The binder, a nanobody, covered a patch of a CoA-binding domain-containing protein where two helical stretches and their neighbouring loops meet. This surface combined small and branched hydrophobic side chains with charged ones, chiefly arginines and loop aspartates. All structures and binding effects described here were computed, and none was measured.

Target sequence: MYGDEAAVRKILTGLGDTWAIVGLSSNQRRAAYGVAEVLQRYGKRVVPVHPKAETVHGEQGYASLADIPFDVDVVDVFVNSDLAGAVADEAVSKGAKAVWFQLDVIDEAAYDRTRAAGLEMVMDRCPAIEIPRLG

Starting nanobody: DVQLQASGGGSVQAGGSLRLSCVASQNLPPNAAVGWYRQVPGSQRERVALILLGGPEYAGSVEGRFTISRDNAKNSIYLQMNNLKPEDSAVYYCRARSLGTYWGQGTQVTVSS

Computed backbone of the complex, before any changes:
């Protein structure tokens, strides 16, 4: 239901390197801040997405996915489950290749429609946990 | 194959404190996400506190009152709950996410006014 190990591996290694991180601000007490840094160290380009549009980890932020003036490969979602489905829909409209819902972010209806649109998707997963497991 | 055992619940009056403990049956890797969740009958389980990379994150309703901590030498995760309110009454569960997802059995916290 939450995506299998093959989907996780494909998103992390096979769909390109540009990750839009929805919910990423300069607030260091939120998980997104540290996870974005893990992704950067893994070689990903992180693109912060948050209403404040802050620069985070040296990357220019944007207020929405639509404001990003270039293509993104993966949309990584830290907003809560009630909001996450709309973000997945925006990722589909943006032309992303995958949607990644972070720990405790679960919307099965959004999972089904995002995959029906042809995107890879996982839920309740975190790159900080999964990357070390790739070996 | 990792088992989590939660304990430390009980009854307390509003304003009181409790400390929950969760012991893992084997070492958890440093990058494991560990947290505490709570559930009131008829509601979905909600995350109260999480440790992932560099430190803790809390639900807004408990921030400033609850402290999650982890003692790797004892394979233990703790939740210090101060200034308890009746709305904190719930069954509390610990969770570890690493190679797999592991849940502790719940421990009841009851806060009376």
């Amino acid at each position: 239901m939450y995506g299998d190990e093959a989907a996780v591996r494909k998103i992390l290694t096979g769909l390109g390197d540009t990750w839009a991180i929805v919910g990423l601000s300069s607030n260091q007490r939120r998980a997104a801040y540290g996870v974005a840094e893990v992704l950067q160290r893994y070689g990903k380009r992180v693109v912060p997405v948050h209403p404040k549009a802050e620069t985070v980890h040296g990357e220019q932020g944007y207020a929405s996915l639509a404001d990003i003036p270039f293509d993104v490969d993966v949309v990584d979602v830290f907003v809560n489950s009630d909001l996450a489905g709309a973000v997945a829909d925006e990722a589909v409209s943006k032309g992303a290749k995958a949607v990644w819902f972070q720990l405790d972010v679960i919307d099965e209806a959004a999972y089904d429609r995002t995959r029906a649109a042809g995107l890879e998707m996982v839920m309740d997963r975190c790159p900080a946990i999964e990357i070390p497991r790739l070996g | 194959d990792v088992q989590l055992q939660a304990s430390g619940g009980g009854s307390v009056q509003a304003g009181g404190s409790l400390r929950l403990s969760c012991v893992a049956s084997q070492n958890l890797p440093p990058n494991a996400a560990v947290g505490w969740y709570r559930q009131v009958p008829g509601s979905q389980r909600e995350r109260v506190a999480l440790i992932l990379l560099g430190g803790p994150e809390y639900a807004g309703s408990v921030e400033g009152r609850f402290t999650i901590s982890r003692d790797n030498a004892k394979n233990s995760i703790y939740l210090q709950m101060n200034n308890l309110k009746p709305e904190d009454s719930a069954v509390y569960y610990c969770r570890a996410r690493s190679l797999g997802t592991y849940w502790g059995q719940g421990t009841q916290v009851t806060v009376s006014s």

Numbering runs sequentially along each chain and follows no antibody scheme. In the starting model, the binder's CDR2 residues Leu52 and Leu53 lay against target Gly34, Val35, Val38, Cys126 and Ala128, while its Glu57 paired with target Arg30. The binder's Tyr37, Arg47, Arg95 and Arg97 engaged the acidic site formed by target Asp104 and Asp124. Each variant was compared with the parent sequence, meaning the best design up to that point.

## Variant 1: S98T

S98T added a methyl group to CDR3 Ser98, which grazed target Ile129 and Arg133. The edit was predicted to weaken affinity sharply and was dropped. The variant could not be placed reliably on the target, so no contacts were available to explain the loss.

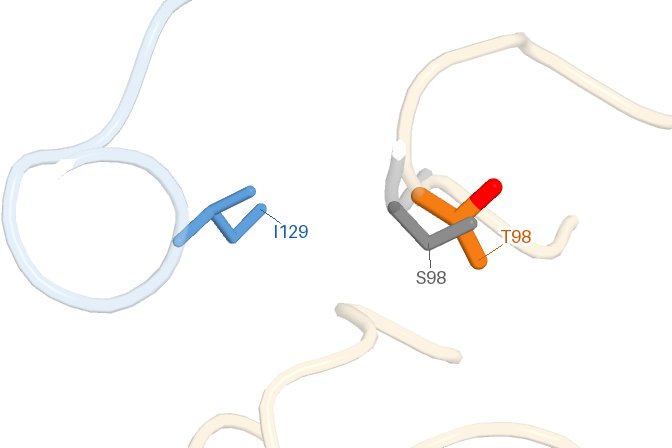
S98T beside target Ile129, with the old side chain in gray, the new one in orange and the target in blue. Here and below, any dashes link polar atoms that lie close in one sampled model; the description keeps to bonds found in a majority of the models.

## Variant 2: S98T/L99G

S98T/L99G combined the same threonine with removal of the Leu99 side chain. That CDR3 leucine rested on target Arg133 and hydrogen-bonded to it through its own backbone. This variant was modelled to bind far less strongly than the parent sequence and was discarded. Again no dependable pose emerged, and since S98T alone had done the same, L99G could not be blamed.

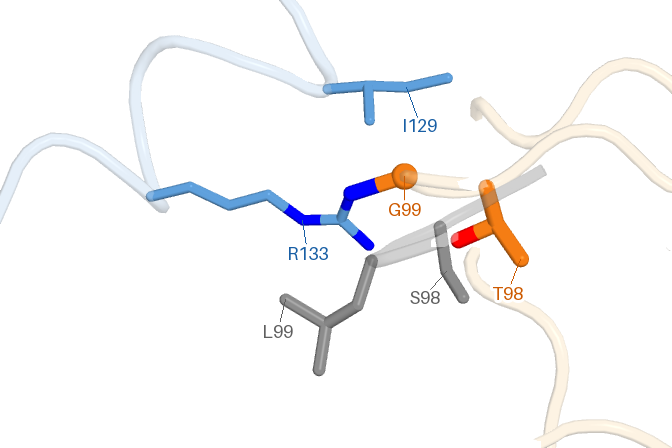
S98T/L99G with target Ile129 and Arg133.

## Variant 3: G54K

G54K put a long, positive side chain on CDR2 Gly54, which had no lasting contact with the target. Introducing it greatly lowered predicted affinity, and the starting design remained the parent sequence. The binding mode became uncertain. The loop may need glycine's backbone freedom, or there may be little room beside the target helix.

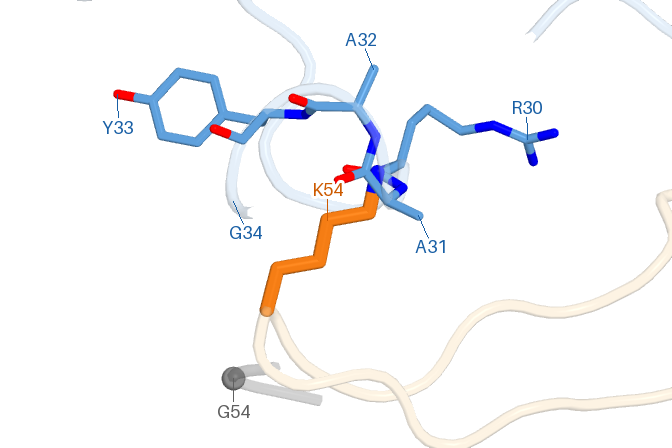
G54K laid onto the earlier design's pose, near target Arg30, Ala31, Ala32, Tyr33 and Gly34.

## Variant 4: S98T/T101S

S98T/T101S altered Ser98, lightly in touch with target Ile129 and Arg133, and Thr101, a CDR3 residue with no steady target partner. With both edits, binding was expected to increase, and the pair was carried forward.

Thr98 only brushed target Ile129, and Ser101 made no stable contact. Elsewhere, binder Leu52 gained target Ala31 and binder Arg97 was no longer close to the like-charged target Arg125, although Leu53 lost target Val38 and Glu57 its salt bridge to target Arg30. Comparison with variant 1 showed that T101S made the difference when Thr98 was present, perhaps by changing how CDR3 settled. It was never tried alone.

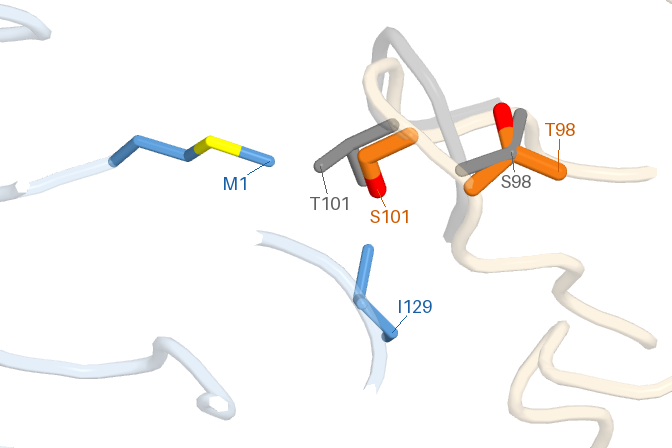
S98T/T101S with target Met1 and Ile129.

## Variant 5: G54F/R97I

G54F/R97I placed hydrophobic side chains at Gly54, still without a steady contact, and at CDR3 Arg97, which now formed salt bridges with target Asp104 and Asp124 and bonded to the Asp124 backbone. Predicted affinity fell steeply, and neither edit was kept. No trustworthy pose was found. Crowding at position 54 and lost charge pairing at 97 were both plausible causes, which this variant could not separate.

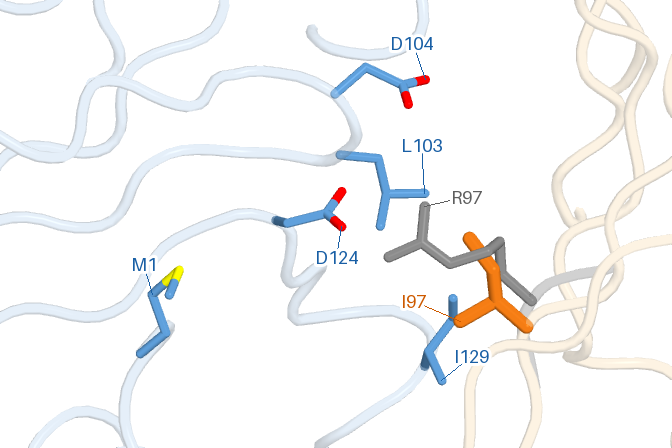
R97I among target Met1, Leu103, Asp104, Asp124 and Ile129.

## Variant 6: L99G

L99G removed the leucine side chain lying against target Arg133, this time with both Thr98 and Ser101 in place. The variant was computed to bind more strongly and became the parent sequence.

Gly99 merely skimmed target Ile129 and Arg133. Binder Leu53 recovered target Val38, Glu57 regained its salt bridge to target Arg30, and Arg97 settled against target Leu103. In exchange, Leu52 left target Ala31 and Arg97 lost its bond to the target Asp124 backbone. Shedding bulk here may have let the rest of the interface seat better.

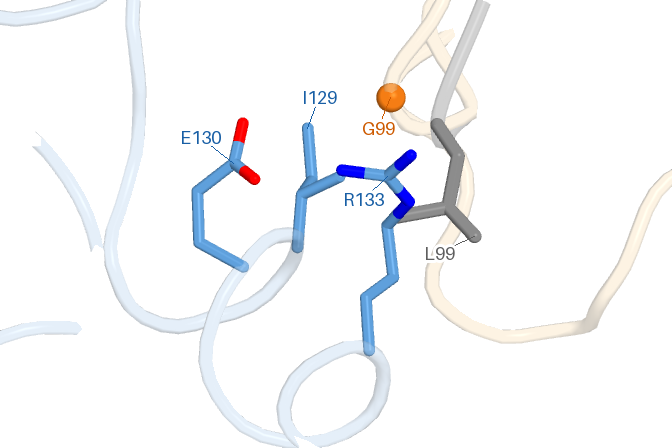
L99G near target Ile129, Glu130 and Arg133.

## Variant 7: R97Y

R97Y replaced the arginine that leaned on target Leu103 and paired with Asp104 and Asp124. Introducing tyrosine lowered predicted affinity, so Arg97 stayed. The ring contacted target Leu103, Arg125 and Ile129, and Tyr97 hydrogen-bonded to target Glu130. However, the salt bridges disappeared, as did the bond from binder Asn31 to the target Ala128 backbone. Extra packing apparently could not replace a positive charge beside the aspartates.

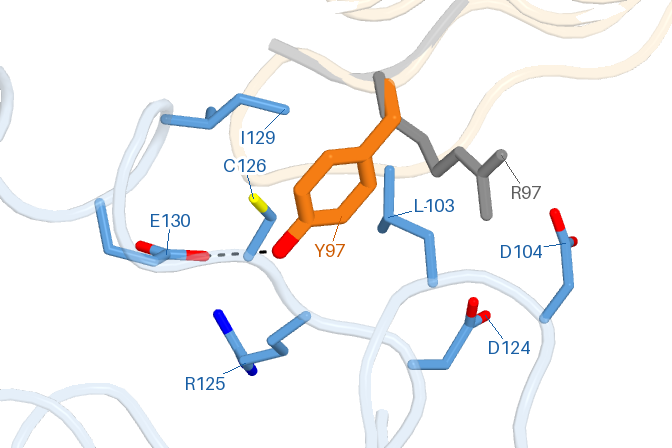
R97Y with target Leu103, Asp104, Asp124, Arg125, Cys126, Ile129 and Glu130.

## Variant 8: G99I

G99I put a branched hydrophobic residue where Gly99 had only faint contact with target Ile129 and Arg133. Binding was expected to decrease greatly relative to the parent sequence, and glycine was retained. Ile99 pressed against target Arg133, much as leucine had. Both residues fared worse than glycine, suggesting that hydrophobic bulk suited this position poorly, though the contacts did not explain the size of the drop.

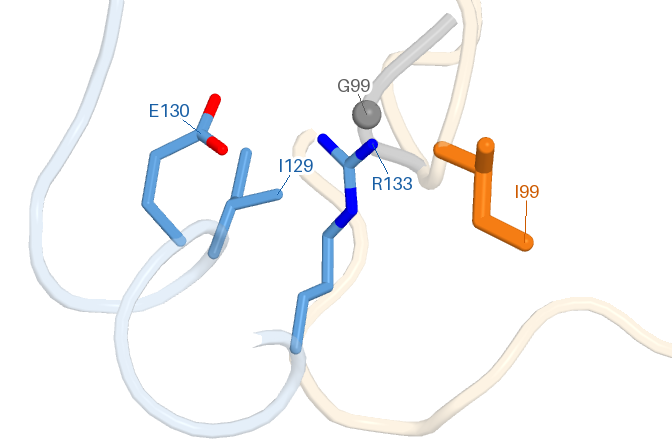
G99I beside target Ile129, Glu130 and Arg133.

## Variant 9: L52G

L52G stripped away the CDR2 side chain that sat on target Cys126. The edit weakened predicted affinity severely and was set aside. Gly52 held no steady contact and the binder shifted, with Leu53 losing target Val38 and Glu57 losing both its packing and its salt bridge with target Arg30. Leu52 probably acted as a hydrophobic support that positioned its neighbours.

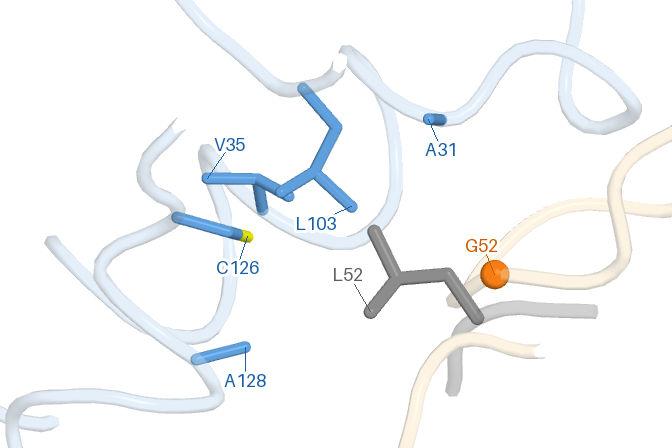
L52G with target Ala31, Val35, Leu103, Cys126 and Ala128.

## Variant 10: P56I

P56I replaced a CDR2 proline that just reached target Arg29. The variant was predicted to bind more strongly than the parent sequence, and the edit joined S98T/L99G/T101S.

Ile56 formed a backbone-to-backbone hydrogen bond with target Arg29. Proline has no amide hydrogen and restricts the chain, so freeing the backbone was the likely benefit. Binder Leu52 also spread onto target Ala31 and Val35, and Arg47 bonded to the target Leu103 backbone. Meanwhile Leu53 lost target Val38, and Arg95 lost its salt bridge to target Asp124.

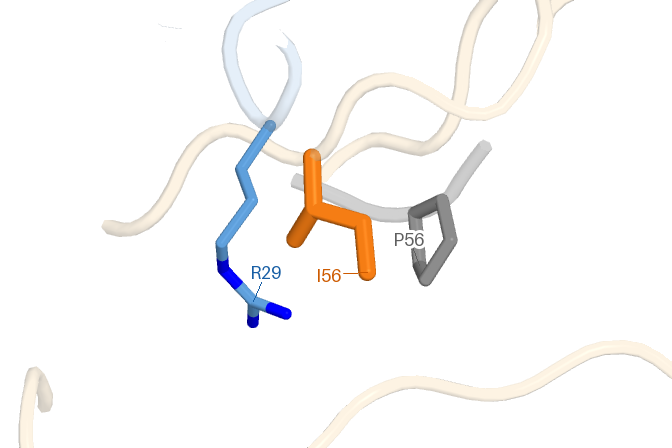
P56I next to target Arg29.

## Variant 11: L52V

L52V shortened the leucine that now touched target Ala31, Val35 and Cys126. Introducing valine kept predicted affinity about the same, and Leu52 stayed. Val52 retained only Ala31, while binder Leu50 came to rest on target Leu103. Unlike glycine, a smaller hydrophobic residue seemed sufficient, possibly helped by that neighbouring contact.

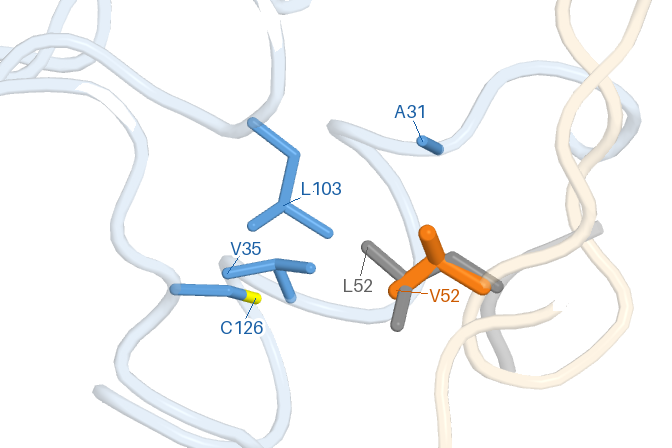
L52V with target Ala31, Val35, Leu103 and Cys126.

## Variant 12: I56D

I56D placed a negative charge on the residue whose backbone bonded to target Arg29. Binding was expected to stay roughly level with the parent sequence, which was retained. Asp56 kept the backbone bond and added a salt bridge to Arg29, but binder Glu57 lost its bridge to target Arg30 and Leu52 lost target Ala31. The gain and the losses may have cancelled.

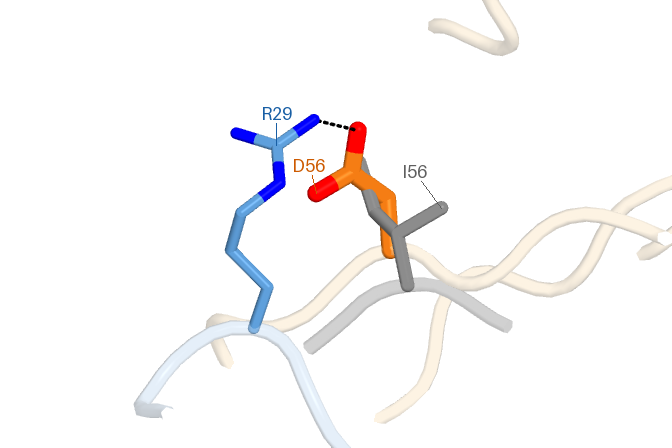
I56D beside target Arg29.

## Variant 13: G99D

G99D introduced an acid where Gly99 grazed target Ile129 and Arg133. The edit left predicted affinity essentially unchanged and was not adopted. Despite their opposite charges, Asp99 only brushed target Arg133 and formed no salt bridge. Glycine was therefore not essential, and a short polar residue appeared easier to accommodate than leucine or isoleucine.

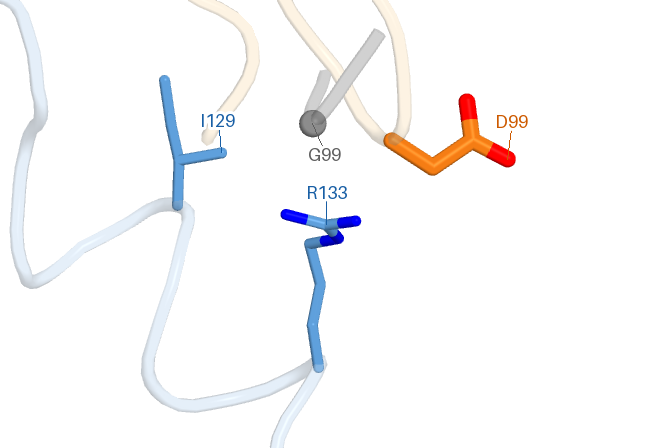
G99D near target Ile129 and Arg133.

## Variant 14: R95K

R95K exchanged the CDR3 arginine paired with target Asp104 for another positive residue. The variant was modelled to bind about as strongly as the parent sequence, and Arg95 was kept. Lys95 made only marginal contact with Asp104. This salt bridge seemed dispensable, perhaps because binder Arg47 and Arg97 already paired with the same aspartate.

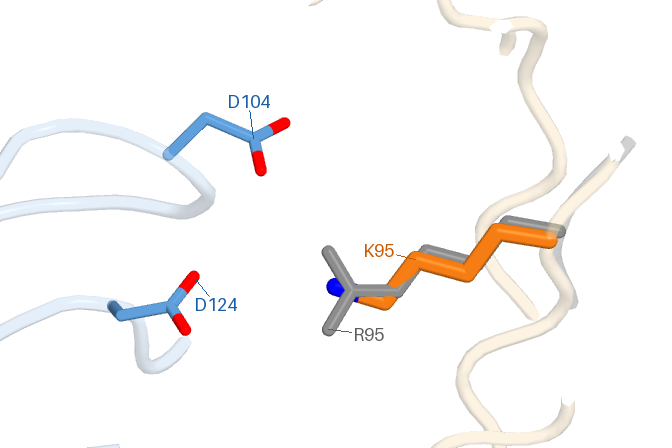
R95K with target Asp104 and Asp124.

## Variant 15: G55L

G55L added bulk at CDR2 Gly55, which lightly touched target Arg29, Arg30 and Ala31. Introducing leucine lowered computed affinity, and the edit was dropped.

Leu55 skimmed those residues and target Gln28 without packing firmly. Binder Leu52 traded target Ala31 and Val35 for Leu103, and Arg47 lost its bond to the target Leu103 backbone, though Arg95 regained target Asp124. The larger residue probably disturbed the fit of CDR2 while contributing little itself.

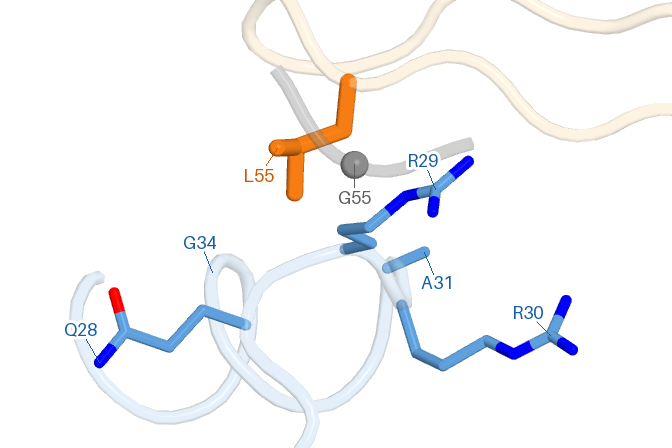
G55L near target Gln28, Arg29, Arg30, Ala31 and Gly34.

## Variant 16: N31H/I56Y

N31H/I56Y changed CDR1 Asn31, hydrogen-bonded to the target Ala128 backbone, and Ile56, linked backbone to backbone with target Arg29. Binding was expected to remain about level, and neither edit was taken forward. His31 lay against target Ala128 and Pro132 in place of the hydrogen bond, while Tyr56 preserved the backbone link. Both changes looked tolerable, although opposing effects could not be excluded.

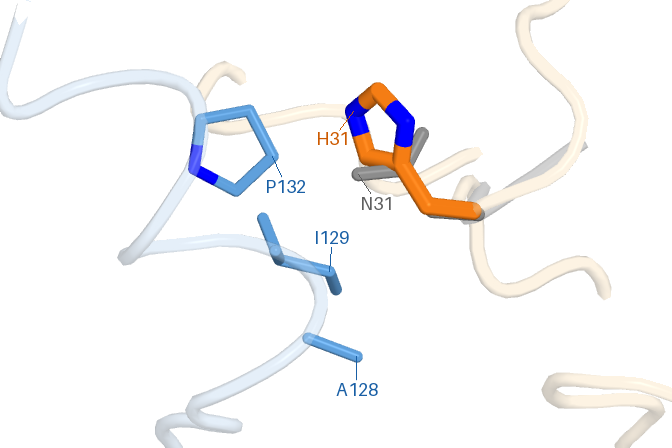
N31H with target Ala128, Ile129 and Pro132.

## Variant 17: I56L

I56L moved the side-chain branch on the residue bonded to the target Arg29 backbone. Predicted affinity stayed much as it was, so Ile56 remained. Leu56 made the same bond, as aspartate and tyrosine had, supporting the inference that the backbone mattered more here than the side chain.

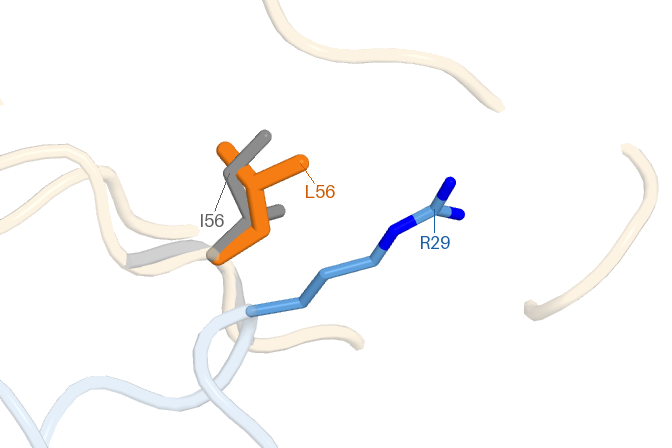
I56L next to target Arg29.

## Variant 18: L50R

L50R put a positive charge on CDR2 Leu50, which was in slight contact with target Leu103. The variant was predicted to bind less strongly than the parent sequence and was discarded. Arg50 formed a salt bridge with target Asp104, but binder Arg47 lost its bond to the target Leu103 backbone, Leu52 lost target Val35, and Glu57 no longer rested on target Ala31. Another arginine may have crowded an aspartate that already had enough partners.

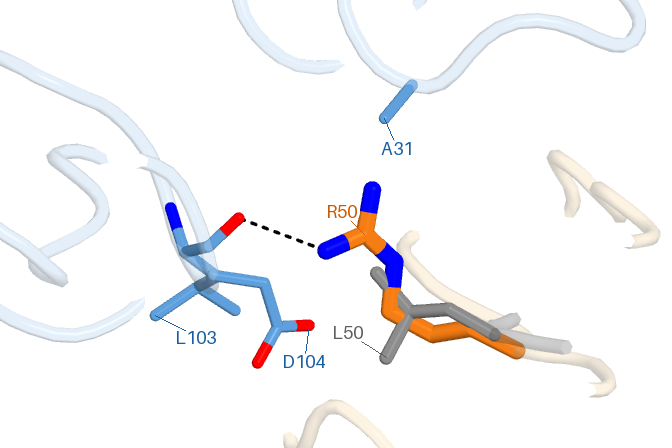
L50R with target Ala31, Leu103 and Asp104.

## The final design and what the target wants

The best design was variant 10, carrying P56I/S98T/L99G/T101S. It was predicted to bind far more strongly than the starting nanobody, and its interface was modelled with confidence.

Final sequence: DVQLQASGGGSVQAGGSLRLSCVASQNLPPNAAVGWYRQVPGSQRERVALILLGGIEYAGSVEGRFTISRDNAKNSIYLQMNNLKPEDSAVYYCRARTGGSYWGQGTQVTVSS

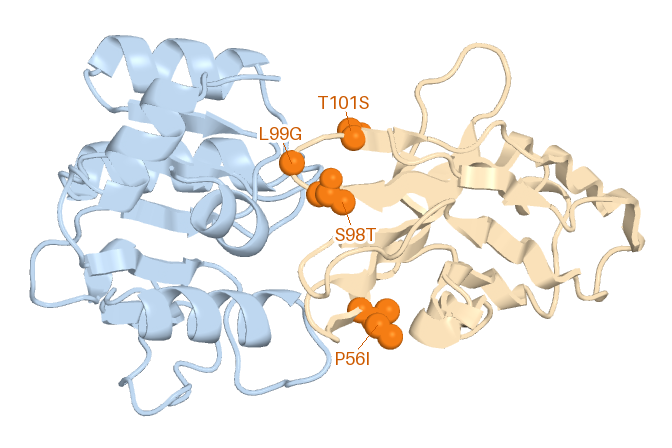
The whole final complex, with the target in pale blue, the binder in pale orange and the side chains that differ from the start as orange spheres.

At the acidic site, the predictions favored keeping binder Arg97 paired with target Asp104 and Asp124. Framework Tyr37 and Arg47 also held Asp104, though neither was varied, and position 95 accepted lysine. Over target Ala31, Val35 and Cys126, they favored a hydrophobic residue at binder position 52, either leucine or valine. The unedited Leu53 and Glu57 supplied further packing and the salt bridge to target Arg30.

In the binder's loops, the predictions favored a non-proline residue at 56 that could bond to the target Arg29 backbone, glycine at 54 and 55, and glycine or aspartate at 99. They argued against large side chains at 54 or 55, hydrophobic bulk at 99, glycine at 52, arginine at 50, loss of the charge at 97, and Thr98 without Ser101.